Researcher: The target is a DUF2171 domain-containing protein from Kaistia, or possibly one domain of it.

Target sequence: MINSNMILSRMQVLDSRGNRVGFVDRVLPDNEIKLTRRDSPDGLHHYIPLDWVSEVDSAVRLSKCCAEIFRDRV

Starting binder, an 80-residue helical miniprotein: GPPPLTAAAFRREFRRLQRRAVREVAAQRAARRGPGAVSPAFLARIRRRFRLLMRRYRGLFSPARERKLRRRLFDQILDD

The predicted pose of the binder on its target:
Amino acid sequence: MINSNMILSRMQVLDSRGNRVGFVDRVLPDNEIKLTRRDSPDGLHHYIPLDWVSEVDSAVRLSKCCAEIFRDRV
Amino acid sequence: GPPPLTAAAFRREFRRLQRRAVREVAAQRAARRGPGAVSPAFLARIRRRFRLLMRRYRGLFSPARERKLRRRLFDQILDD
């Protein structure tokens, strides 16, 4: 299981195809990763559920593609 | 009612509220530094607009979801 302590500020976040979707700002108490506004398509922070994380190494790797990440999140 | 008040419509309006609020906070911080750079009256206006938005779309979100959206809104606009 992914330990949230492995997810550090400024780590790249990659979608399921290896494309960069952003950088980690911080992990929130409700098990979400807040992304910085860097690379944001609409200038807002986006919030990624920890459940979408498939692997954490030099980057946070997600099981979802970019379109899914930015389409239906509020 | 005949006009659809959908989750997609809500997301568009909420994103608009967020983007406008983020721009205004950035402008206030650029004009003034330090504690209190963001006007309490502005924050009150955003809180009112959020409440009105949730009233318009009542029934789409549980009270717990509404609290999360509110927390997310202020995290979004006040955090750098």

What is the site like?

Modeller: The target's strands present D25, R26, E32, K34 and Y47, and its loops add D30, R37, D42, L44, H45 and V74. The binder meets this partly charged, partly hydrophobic surface with helix 1, helix 3 and its tail. All structures and outcomes here come from computation, not from experiment.

Researcher: With the starting binder as the parent sequence, what does Q18F/D80Y do?

Modeller: Q18 in helix 1 rests against target L44, while terminal D80 grazes target R37 and H45. Computed binding goes down sharply, and the variant has no reliable placement. Either aromatic ring may be too bulky, but their effects cannot be separated.

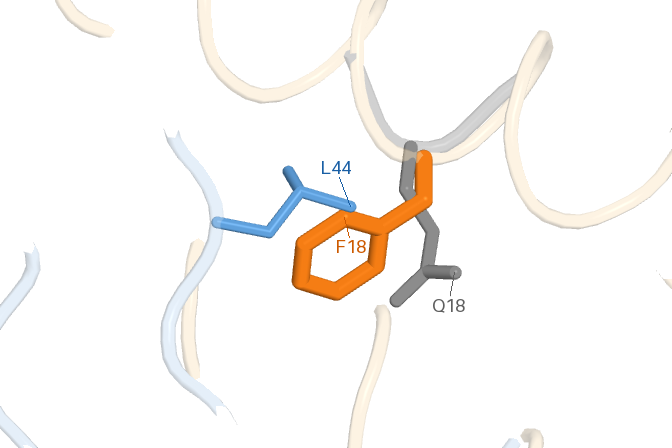
Q18F near target L44, overlaid on the parent pose, with the old side chain gray, the new one orange and target residues blue. In every panel, a dashed line is a polar contact in that particular model; the text follows the consensus of the predictions, so the two can differ.

Researcher: What about V22L?

Modeller: V22 in helix 1 only brushes target R37 and L44. The variant is a poorer predicted binder. Its position on the target is uncertain, so contacts offer no explanation.

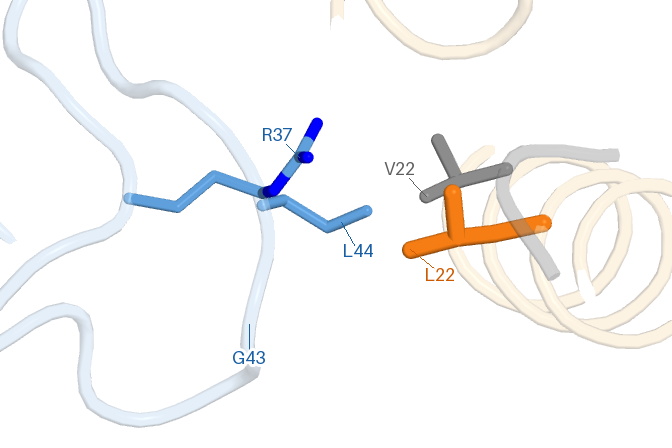
V22L with target R37, G43 and L44.

Researcher: And R11K?

Modeller: R11 in helix 1 lies against target V74. Predicted binding is essentially unchanged. Lysine keeps that contact, suggesting that one long, positive side chain serves like the other. The parent sequence stays.

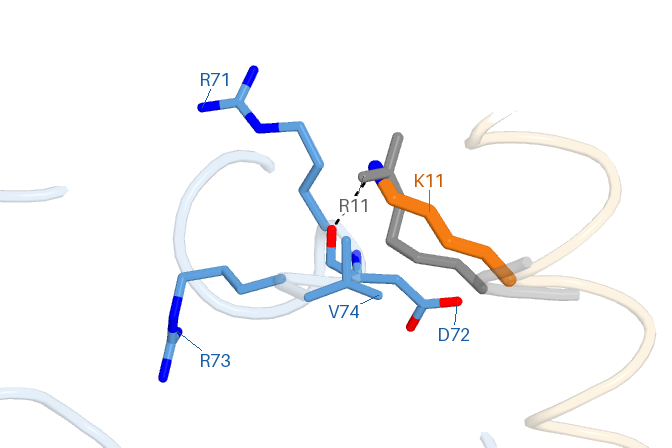
R11K with target R71, D72, R73 and V74.

Researcher: What happens with D79N in the tail?

Modeller: D79 forms salt bridges with target R26 and K34, but sits close to the negative target D25. Predicted binding is greatly improved, and this becomes the parent sequence. N79 makes a backbone hydrogen bond with K34, and binder K68, D75 and Q76 gain contacts. The neutral amide probably relieves repulsion from D25 while keeping a similar shape, which seems worth more than the salt bridges.

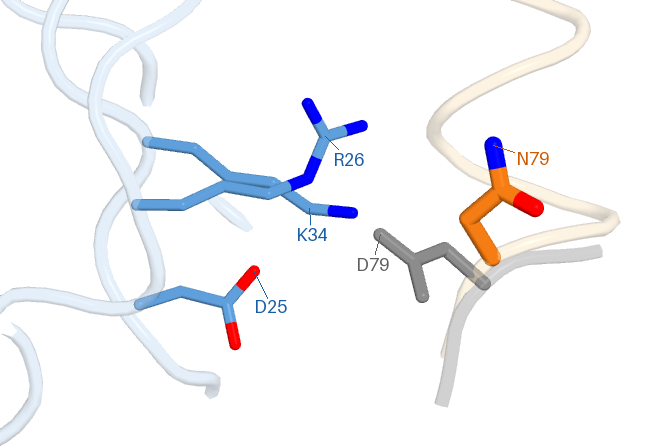
D79N with target D25, R26 and K34.

Researcher: How does V22I/R72Y fare?

Modeller: V22 now touches target L44. Binder R72, in helix 3, lies against target L28 and Y47 and pairs with D30 and E32. Computed binding falls steeply. Tyrosine contacts Y47 and hydrogen-bonds to E32, but cannot form salt bridges. I22 hardly reaches the target, and binder Q76 loses contacts. The missing charge is a plausible cause, though isoleucine may contribute.

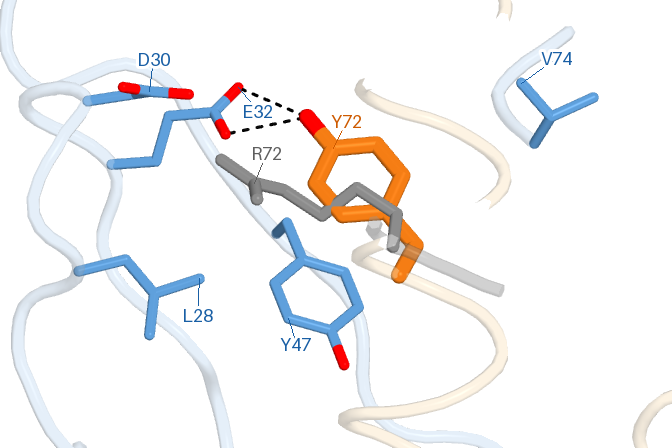
R72Y with target L28, D30, E32, Y47 and V74.

Researcher: What about R12Q/N79A?

Modeller: R12 in helix 1 has no lasting target contact, and N79 has its backbone bond with target K34. This is a much poorer predicted binder. Q12 also stays clear, A79 only skims target R26 and K34, and binder D80 loses a salt bridge to R37. Being uncharged may not suffice at position 79, although R12Q clouds that inference.

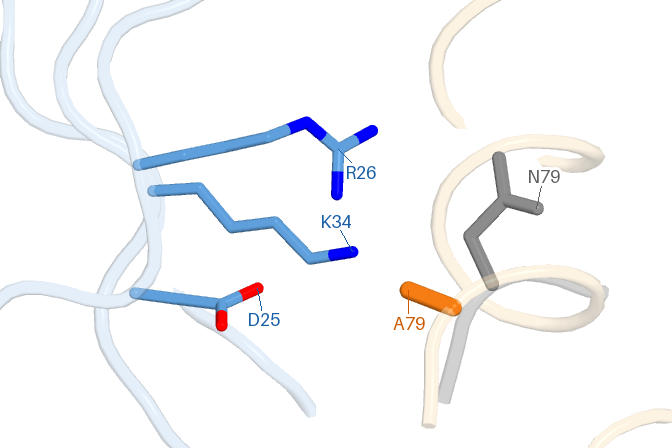
N79A with target D25, R26 and K34.

Researcher: And F10A/D80E?

Modeller: F10 in helix 1 leans on target V74, and D80 pairs with target R37. The combination is predicted to be strongly deleterious, leaving no dependable binding geometry. Alanine removes hydrophobic surface and glutamate lengthens the acidic side chain; either could be responsible.

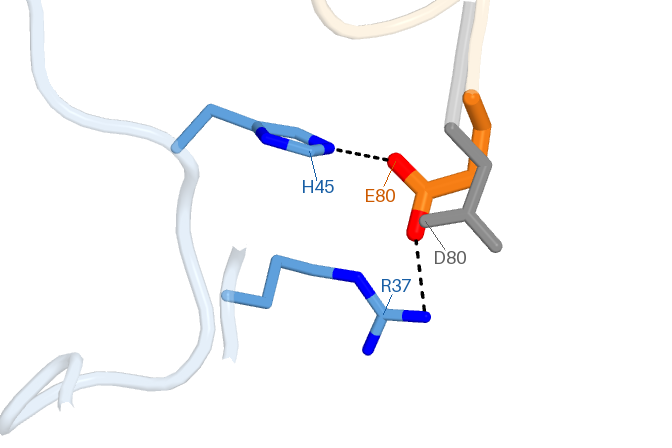
D80E with target R37 and H45.

Researcher: What does R72Q/D75Q do in helix 3?

Modeller: R72 bridges to target D30 and E32, and D75 to target R26 and K34. Both touch Y47, to which D75 also hydrogen-bonds. Predicted binding is greatly reduced, and the complex is not reliably defined. Glutamines are polar but uncharged, so charge complementarity across this patch likely matters.

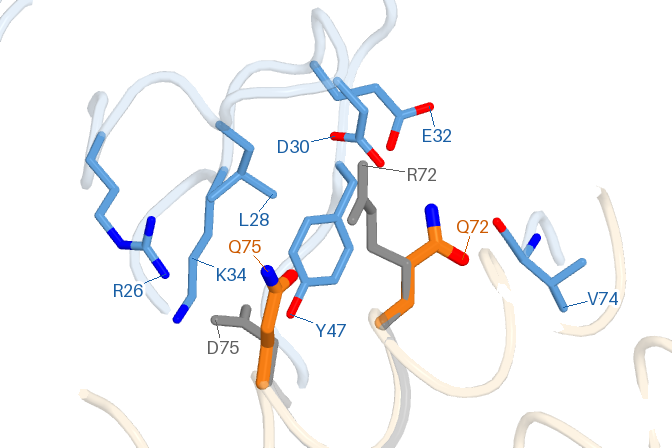
R72Q/D75Q overlaid on the parent pose, with target R26, L28, D30, E32, K34, Y47 and V74.

Researcher: How about R11A/R19Q in helix 1?

Modeller: R11 touches target R73 and V74, close to the positive target R71, while R19 lies along target L44. The variant is a better predicted binder and becomes the parent sequence. A11 sits against target D72, and Q19 keeps L44 while hydrogen-bonding to the backbone of D42. Binder V22 and F61 gain contacts with R37 and V74, respectively. Less repulsion, the new hydrogen bond, or both may explain it.

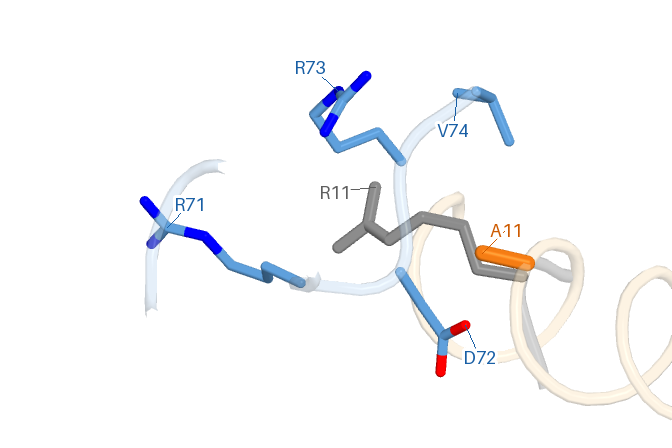
R11A with target R71, D72, R73 and V74.

Researcher: What happens with Q19R/Q76D?

Modeller: Q19 has the contacts just described. Q76 in helix 3 touches target L44 and H45, and makes backbone-mediated hydrogen bonds with R37, H45 and Y47. Computed binding goes down a long way. D76 pairs with K34 and still contacts H45 and Y47, but much of the network disappears, including bonds from binder D75 and N79. R19 loses the D42 bond too. One added salt bridge apparently cannot offset these losses.

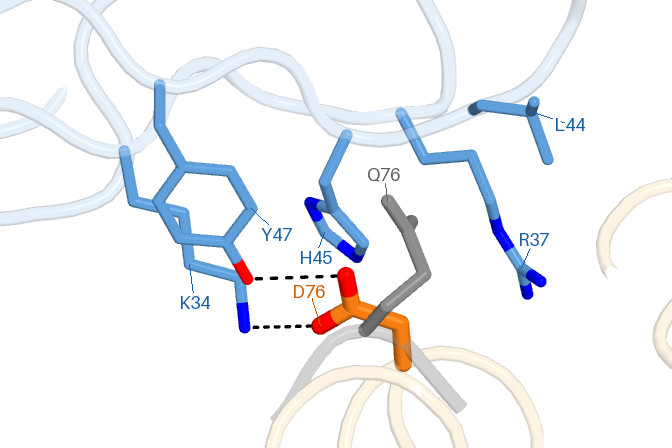
Q76D with target K34, R37, L44, H45 and Y47.

Researcher: And R70E?

Modeller: R70 in helix 3 makes no persistent target contact. The substitution is predicted to be neutral and is not kept. Glutamate stays away too, presumably why the charge reversal is tolerated.

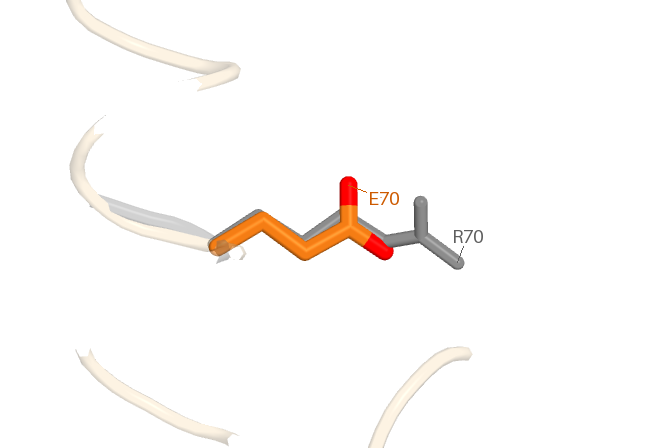
R70E, with no target residue near enough to draw.

Researcher: What about K68E/R72A?

Modeller: Both helix 3 residues pair with target E32, and R72 also touches Y47. The result is a far poorer predicted binder, with no trustworthy docked arrangement. Removing both positive partners and placing an acid near E32 probably turns attraction into repulsion.

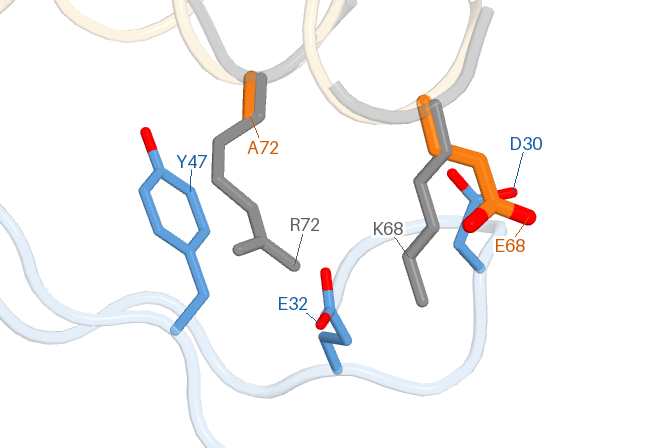
K68E/R72A overlaid on the parent pose, with target D30, E32 and Y47.

Researcher: How does Q19E/R72K compare?

Modeller: Q19 bonds to the backbone of target D42 and touches L44; R72 engages target E32 and Y47. Predicted binding is reduced. Lysine preserves both partners, whereas E19 loses the hydrogen bond and brings negative charge near D42. That makes Q19E the likelier cause, without clearing R72K.

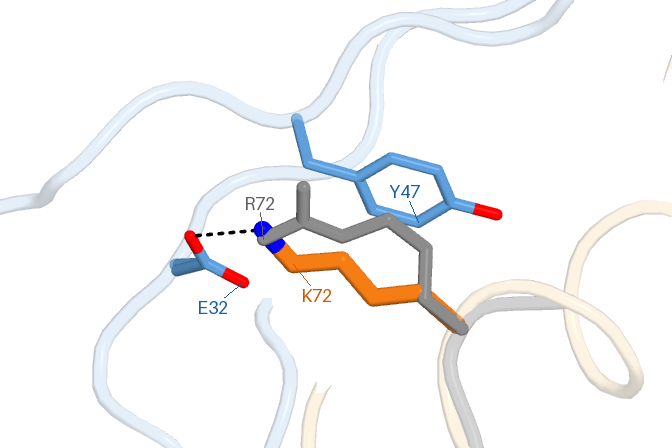
R72K with target E32 and Y47.

Researcher: What does N79D do in this parent sequence?

Modeller: N79 still makes its backbone bond with target K34. The reversion is predicted to be deleterious. Aspartate forms a salt bridge with K34 but again sits near target D25, and binder D80 loses its pairing with R37. This supports the idea that an acid here costs more than it gains.

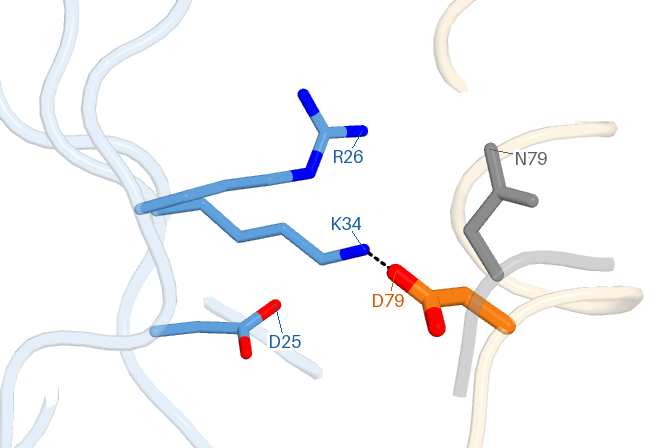
N79D with target D25, R26 and K34.

Researcher: And R15F?

Modeller: R15 in helix 1 touches target D42 and forms a salt bridge with target D72. Computed binding goes down. Phenylalanine contacts D42 and L44 but gives up the charge pairing, which seems better suited to these acidic neighbors.

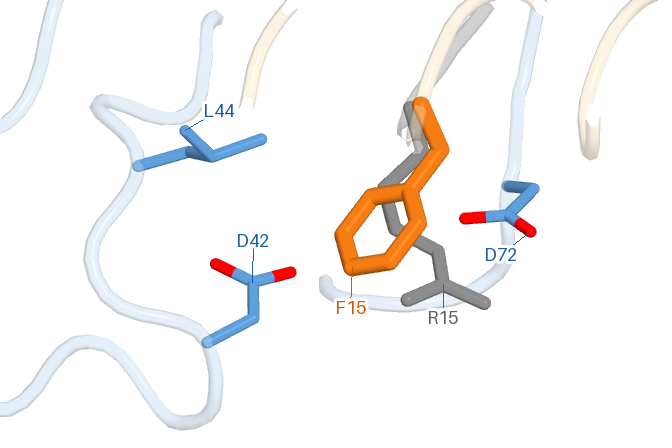
R15F with target D42, L44 and D72.

Researcher: What about F61W/R71T?

Modeller: F61, in the loop before helix 3, rests on target V74, and binder R71 pairs with target D30. Predicted binding stays about level, so the parent sequence stands. Tryptophan keeps the V74 contact. Threonine leaves D30, but binder K68 and R72 pair with it instead, perhaps compensating.

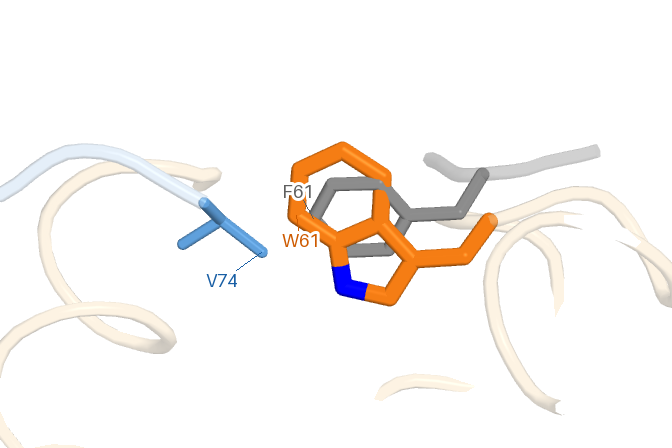
F61W with target V74.

Researcher: How does F14N/R65K fare?

Modeller: F14 in helix 1 has no stable target contact in this parent, and R65 in helix 3 hydrogen-bonds to the backbone of target V74. The pair is predicted to be beneficial and is carried forward. K65 keeps that bond and also nestles against V74, while N14 remains out of contact. Binder R12 gains a salt bridge to target D72, and binder R72 one to D30. A subtle repositioning may be responsible, but neither substitution can be credited alone.

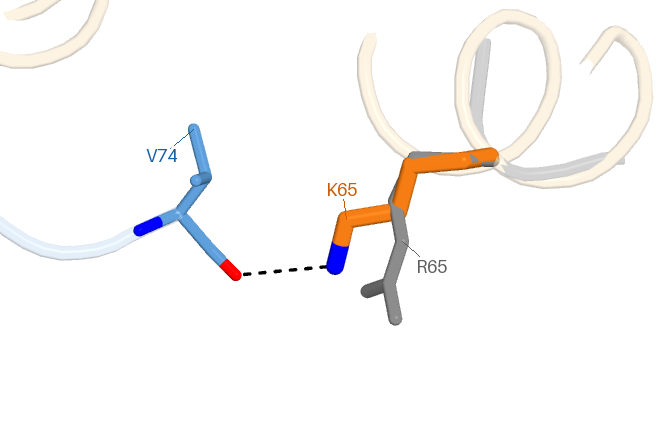
R65K with target V74.

Researcher: And T6S/R45A?

Modeller: Neither T6, in the opening loop, nor R45, in helix 2, steadily touches the target. Computed binding hardly moves, and the pair is not kept. Both replacements stay off the interface, which likely explains this, although binder R12 loses its salt bridge to target D72.

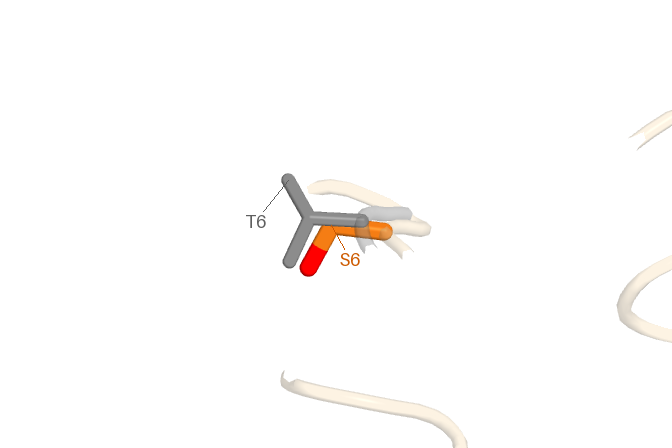
T6S, with no target residue close enough to show.

Researcher: What happens with A11K?

Modeller: A11 sits against target D72 and R73. This variant is a poorer predicted binder. Lysine pairs with D72, but binder R12 loses its contact there, so the gain may be merely a swap. Since lysine earlier matched arginine, long positive side chains seem less suitable here than alanine.

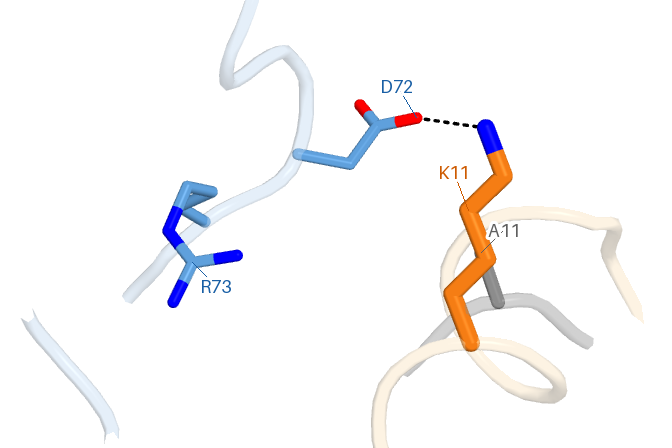
A11K with target D72 and R73.

Researcher: Which design is best overall?

Modeller: The one carrying R11A/F14N/R19Q/R65K/D79N. It is a far better predicted binder than the start, with a confidently modelled interface.

Final sequence: GPPPLTAAAFARENRRLQQRAVREVAAQRAARRGPGAVSPAFLARIRRRFRLLMRRYRGLFSPAKERKLRRRLFDQILND

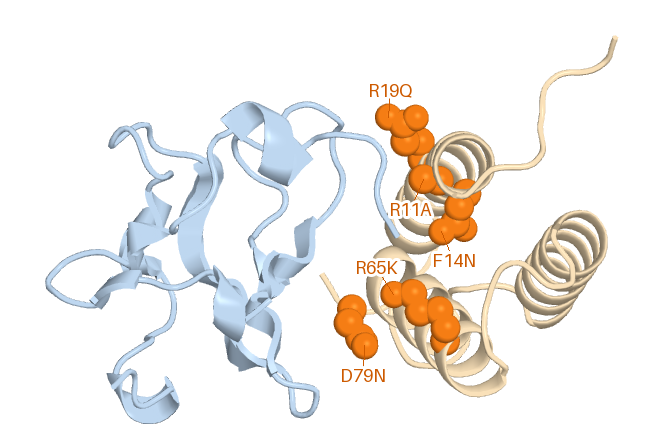
The final complex, with the target pale blue, the binder pale orange and side chains that differ from the start as orange spheres.

Researcher: What does this target want from a binder?

Modeller: The predictions favor matched charges along helix 3: positive side chains at 68 and 72 facing target D30 and E32, and aspartate at 75 facing R26 and K34. Glutamine at 76 supplies hydrogen bonds around target H45 and Y47. The clearest single preference is asparagine over aspartate at 79, near target D25, followed in the chain by D80 pairing with R37.

In helix 1, they favor a small residue at 11, arginine at 15 and neutral glutamine at 19, with Q18 and V22 against target L44. Binder F10, F61 and K65 surround target V74. Many of these preferences come from paired substitutions and remain tentative, while positions 6, 45 and 70 appear permissive.

The predictions argue against acids beside target D25, E32 or D42, stripping charge from 72 and 75, and added bulk at 22 or at 18 and 80 together. A new salt bridge is not in itself a predicted gain when it comes with nearby repulsion or displaces existing contacts.